User: A tryptophan on a strand marks the binding site of my target, a DUF458 domain-containing protein from the Parcubacteria group.

Target: MTLFSTPNRGGMTLSEVVADIACFVQSQPERFYKIIIGSDSEAASPAAIVTAVTVWRVGNGAVHFWTTAQERSFAVMRDRIWAEAIRSITLAQEVRGRLEVALGDDFFWDGNEVHVDIGTNGPTRELVDSVSGMIRGYNFVPVIKPYSFGASVVADRHT

Starting minibinder: MPYKKVGKKDKEFVKRQLKKLRKNLEEEDFEETKEAFVDYIIYIVEVVGLKFTDKELRELAEEIMDIEDDEEVDEWVDRILS

Folding the sequences together gives this model.
């Protein structure tokens, strides 16, 4: 069972995470929200991958949740980036599906972002079209460098 | 003089995130837009639980777009947060 943390609380199930998100949104339903999901990992050795969900009430605060998983070492950066992207998309689909039940179908359509640490100028530039295309194929908005902060900010602050 | 008071840990976090953004912008040879930069600043300050007015955030974001090095980031953050 995948367990999540939020500031001052750990050991949360995904159902509990979704309930907290729904409560946060329902407390001010008239505001504009974005859901931001991303993963962050070390480049070498068996690595912890942090996957984070942030629900940003734009201009009025945010809540965030994260889970850490141990992964096998990746010999090449391409495989690590794909693993991160797949973990992010998998969680994003689970969260969106549960929130659509709790809040309605149209709530997050324009604000569902998946962040990936790739860029058009650098060693990951070859992956931009393929990884972004996959994210769009699942109806998420891909966000790449320099503003792909969806997991690293949470990981840096809390782990 | 500072706009907001925060703990030392949160102040250092803001400094790190802004320096990371500057580094990523340089590495990506990316032409930043005001809108994207403002959104990132808003996100960072809200992650630490700070509340600014929209006017304050726009003014602060415009100031930081002109910052040229990490020392200026530190000075900006020290002026804004205590």

How are mutations compared?

Model: Each step mutates the incumbent, the best binder so far. All structures and binding outcomes are computed, not measured.

User: Would the binder bind better or worse after D10Y/Y40W?

Model: Worse, by prediction. Binder Asp10 originally pairs with target Arg157, and binder Tyr40 rests against target Tyr147 and Phe149. The variant cannot be placed reliably; lost charge or added bulk could be responsible.

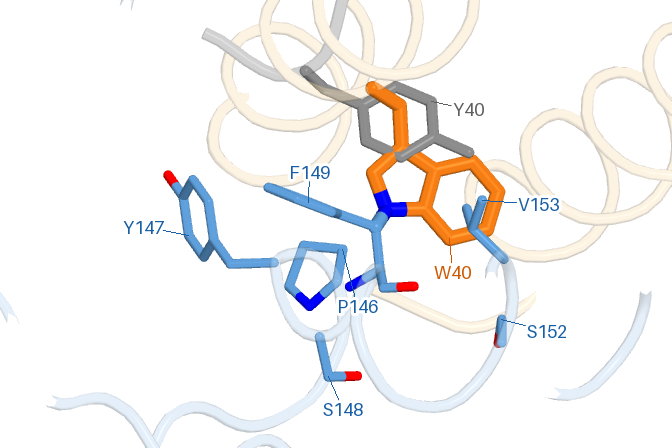
Y40W near target Tyr147 and Phe149, with the old side chain gray, the new orange and target residues blue. In every panel, a dashed line is a polar contact in that particular model; the description keeps to bonds found in a majority of the models.

User: With Y43E/V47D, is binding tightened or loosened?

Model: Greatly loosened in the prediction, with no dependable pose. Binder Tyr43 and Val47 cover a largely hydrophobic patch around target Val153, where burying two carboxylates is probably costly.

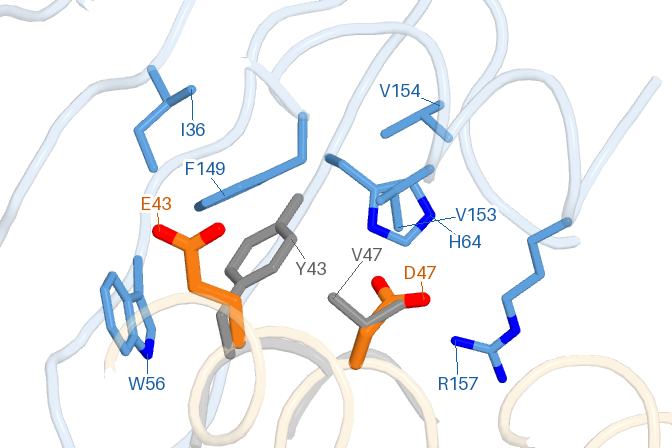
Y43E/V47D laid onto the earlier pose, near target Trp56, Phe149 and Val153.

User: I need something at least as good as the incumbent. Does D10T/K20T qualify?

Model: No, predicted binding falls short. Threonine cannot keep the salt bridge to target Arg157, while binder Lys20 only grazes target Ser152. The bridge seems the likelier loss, though the new geometry is uncertain.

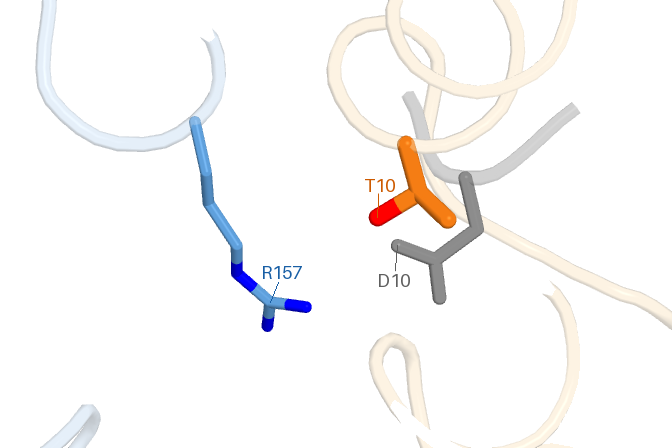
D10T beside target Arg157.

User: Is binding better or worse after F13I/E46N?

Model: Worse, as modelled, and the placement is unclear. Binder Phe13 lies against target Val153, Asp156 and Arg157; binder Glu46 hydrogen-bonds to target Trp56 and nearby backbone. Shorter replacements may not reach.

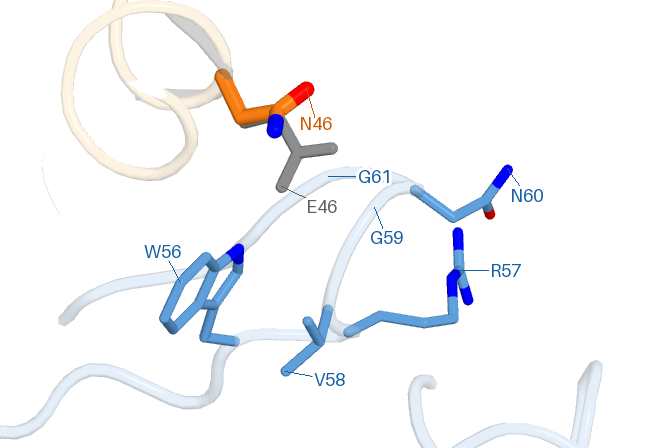
E46N laid onto the earlier pose, near target Trp56, Asn60 and Gly61.

User: Does E28D/Y40Q tighten or loosen binding?

Model: It is predicted to loosen it. Binder Glu28 hydrogen-bonds to the backbone of target Thr120 and Asn121. Aspartate may be too short, and glutamine lacks binder Tyr40's ring, but no trustworthy pose settles this.

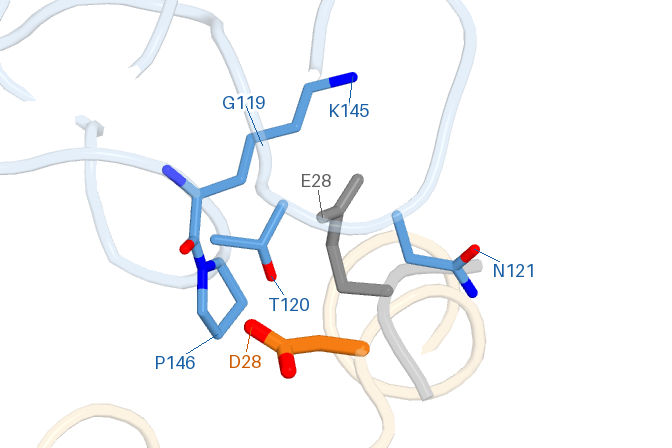
E28D laid onto the earlier pose, near target Thr120, Asn121 and Lys145.

User: Does F37I/V48E at least match the incumbent?

Model: No, it is expected to bind worse and has no clear placement. Binder Phe37 and Val48 merely brush target Tyr147 and Arg157, respectively, so contacts don't explain the decline.

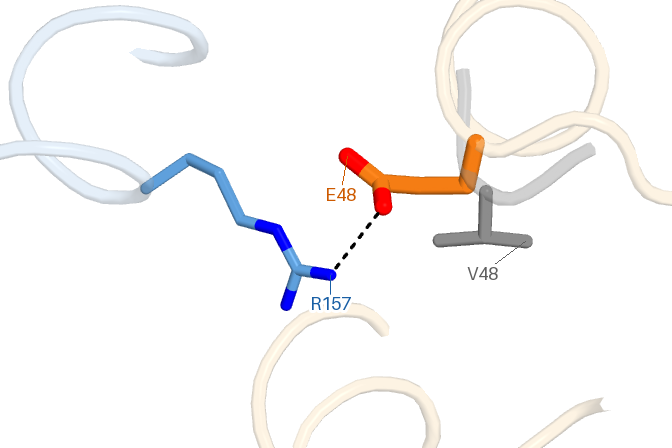
V48E beside target Arg157.

User: Would I42A/Y43F bind better or worse?

Model: Better, by prediction, making it the incumbent. On the binder's second helix, Ala42 retains contact with target Trp56. Binder Phe43 gives up Trp56 contact and tyrosine's hydrogen bond to target Thr54, but gains target Gly150 and Val154. Trimming bulk may improve the fit, though neither mutation is isolated.

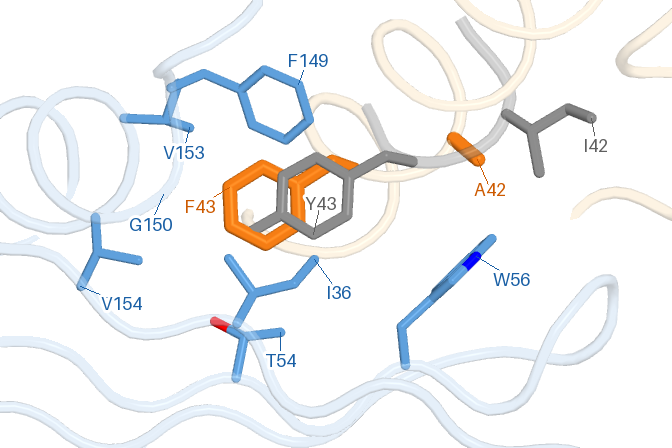
I42A/Y43F near target Thr54, Trp56, Phe149 and Val154.

User: With V47M, is binding tighter or looser?

Model: Seemingly neither, as computed, so the incumbent stays. Methionine keeps valine's contacts with target Val153 and Arg157 and adds His64 and Val154, without evident benefit.

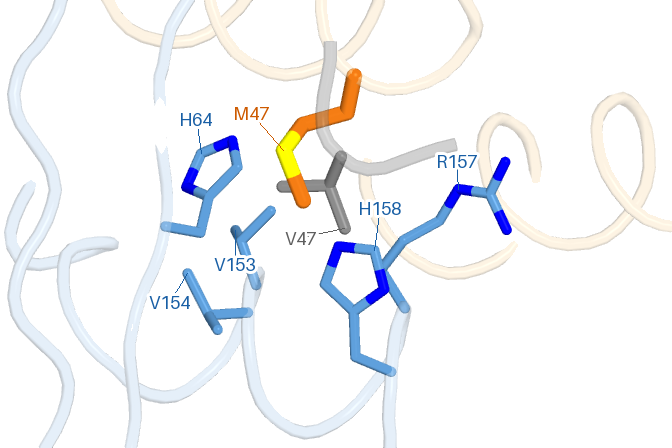
V47M among target His64, Val153, Val154 and Arg157.

User: Does F30V/D54R clear the incumbent's bar?

Model: Yes, it surpasses it in predicted binding and is carried forward. In a binder loop, Val30 keeps target Pro146 but releases Tyr147, which binder Phe37 and Tyr40 pick up. Binder Glu27 gains a salt bridge to target Lys145, while binder Arg54 has no steady partner. Repacking may help, but either mutation could contribute.

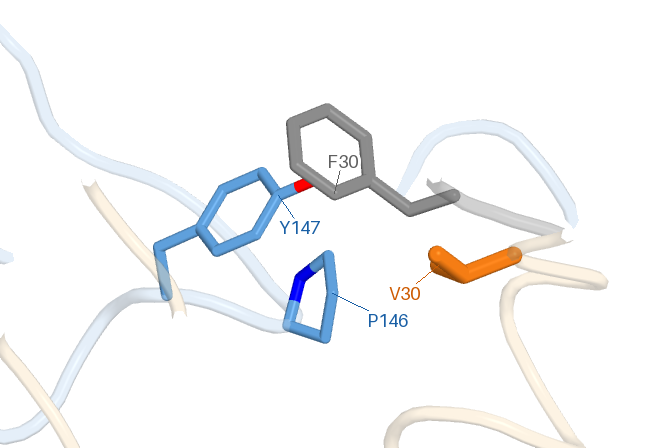
F30V beside target Pro146 and Tyr147.

User: Better or worse after R16K/I44K?

Model: Far worse in the prediction, with no reliable pose. Binder Arg16 pairs with target Asp156, and binder Ile44 skims target Val153. Lysine could weaken that pairing or put charge into nonpolar surroundings.

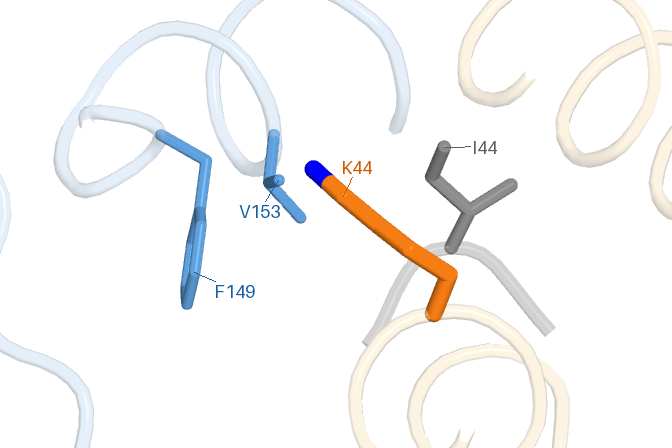
I44K near target Phe149 and Val153.

User: Does Y40F tighten or loosen binding?

Model: It loosens modelled binding. The ring keeps target Phe149 but loses Pro146 and Tyr147, suggesting that tyrosine's hydroxyl helps position it against this loop.

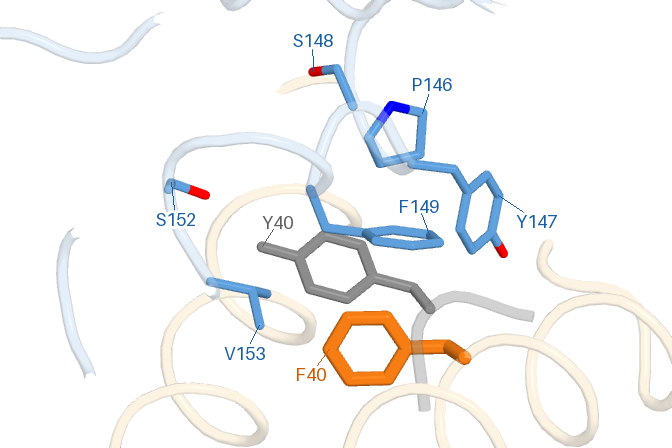
Y40F near target Pro146, Tyr147 and Phe149.

User: Is Q17T at least as good as the incumbent?

Model: No, it is predicted to fall short. On the binder's first helix, threonine still touches target Val153 but loses glutamine's hydrogen bond to target Asp156, probably for lack of reach.

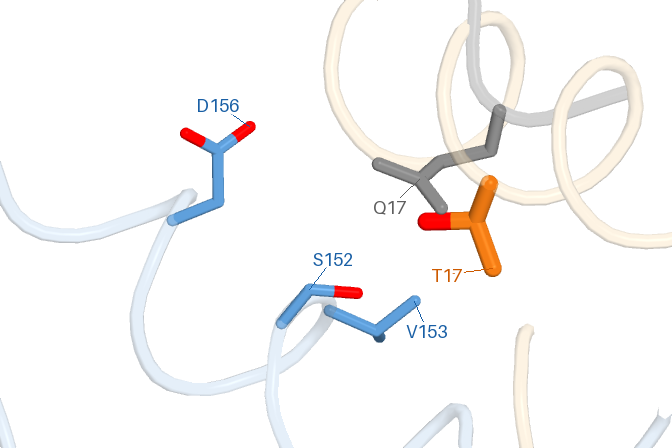
Q17T near target Ser152, Val153 and Asp156.

User: Would R16S/D39Y bind better or worse?

Model: Worse, as computed. Binder Arg16's salt bridge to target Asp156 disappears, as does binder Asp39's to target Lys34. The new tyrosine lies against target Lys34 and Trp56, apparently too little compensation.

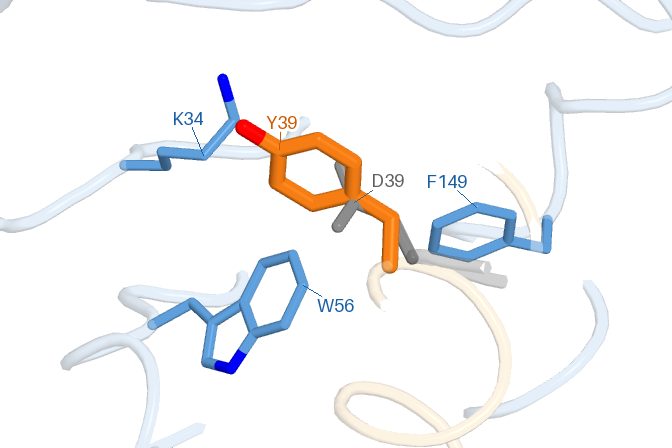
D39Y near target Lys34, Trp56 and Phe149.

User: With F13D, is binding tightened or loosened?

Model: Loosened, the prediction suggests. Aspartate forms a salt bridge with target Arg157 but sacrifices the ring's packing against Asp156 and Arg157. Even charged residues offer carbon surfaces, and covering those may matter more here.

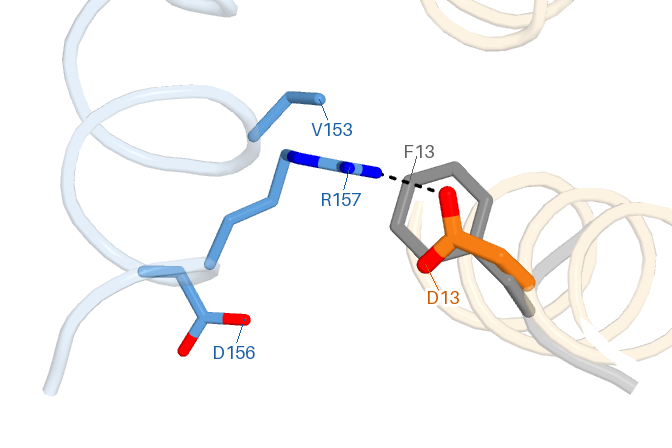
F13D near target Val153, Asp156 and Arg157.

User: Does L25S measure up to the incumbent?

Model: No, expected binding is weaker. Leucine sits against target Pro146, which serine hardly reaches, and binder Glu27 loses its bridge to target Lys145. Proline's ring probably prefers a hydrophobic partner.

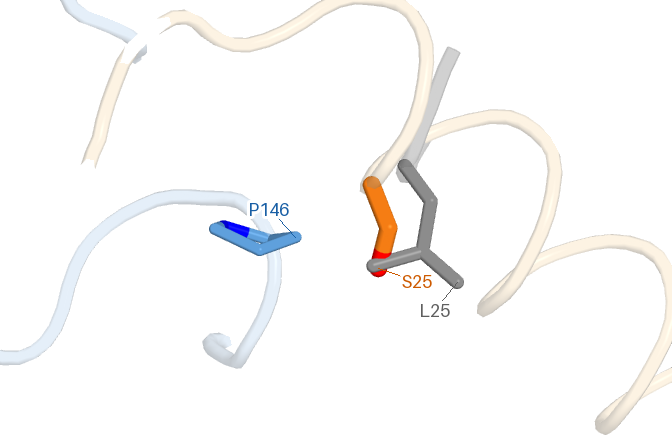
L25S beside target Pro146.

User: Is E28N/Y40F better or worse?

Model: Worse, by prediction. Binder Asn28 keeps some backbone hydrogen bonds but loses target Gly119, Pro146 and the bond to Thr120's side chain. Binder Phe40 again retains only target Phe149. Since Y40F is unfavorable alone, asparagine's share is unclear.

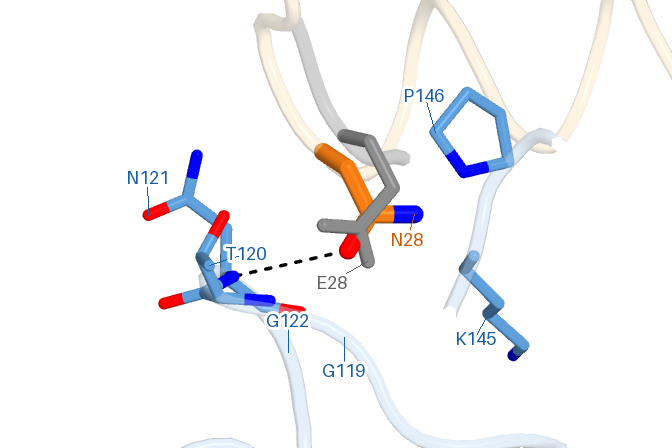
E28N near target Thr120, Asn121 and Lys145.

User: Does F43S tighten or loosen binding?

Model: It tightens predicted binding greatly, giving a new incumbent. Serine keeps target Trp56 and Phe149 while shedding Thr54, His64, Val153 and Val154. Binder Gln17 and Lys20 gain hydrogen bonds to target Ser152's backbone, and binder Leu25 reaches target Tyr147. Removing the ring plausibly lets the first helix settle better.

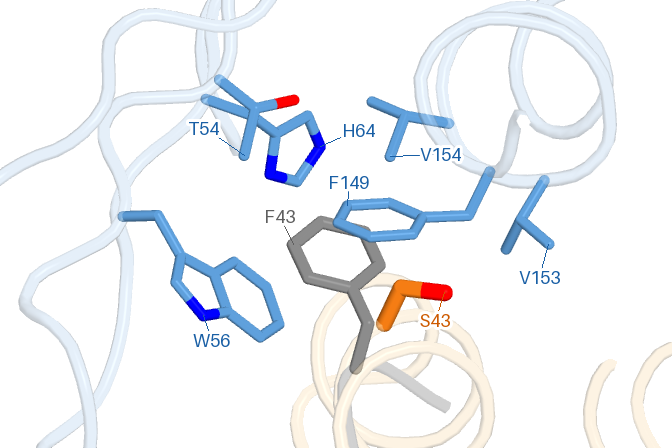
F43S among target Thr54, Trp56, Phe149 and Val153.

User: Which design comes out best, and what does this target want?

Model: The best carries F30V/I42A/Y43S/D54R and is predicted to bind far better than the start: MPYKKVGKKDKEFVKRQLKKLRKNLEEEDVEETKEAFVDYIASIVEVVGLKFTRKELRELAEEIMDIEDDEEVDEWVDRILS

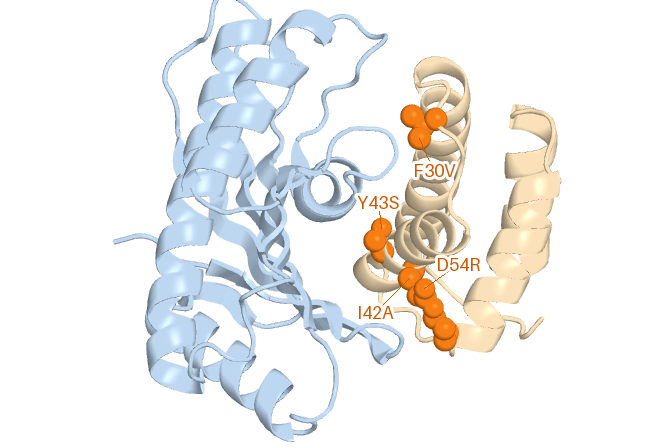
The final complex, with the target pale blue, the binder pale orange and side chains changed from the start as orange spheres.

The predictions favor small, uncharged serine over an aromatic ring at binder position 43, facing target Trp56 and Phe149. Elsewhere, single mutations support keeping the binder's aromatic Phe13 against target Arg157, its long, polar Gln17 at target Asp156, and its hydrophobic Leu25 and aromatic Tyr40 along the target's Pro146–Tyr147 loop. Binder position 47 accepts valine or methionine.

Paired mutations give less certain support for the binder's Asp10, Arg16 and Asp39 as charged partners, and for Glu28 as a long hydrogen-bond acceptor. Binder Val30, Ala42 and Arg54 are likewise favored only in combination.

The predictions discourage shortening binder residues 13, 17 or 25, removing Tyr40's hydroxyl and, more tentatively, placing charges at binder positions 43, 44 or 47, around target Val153.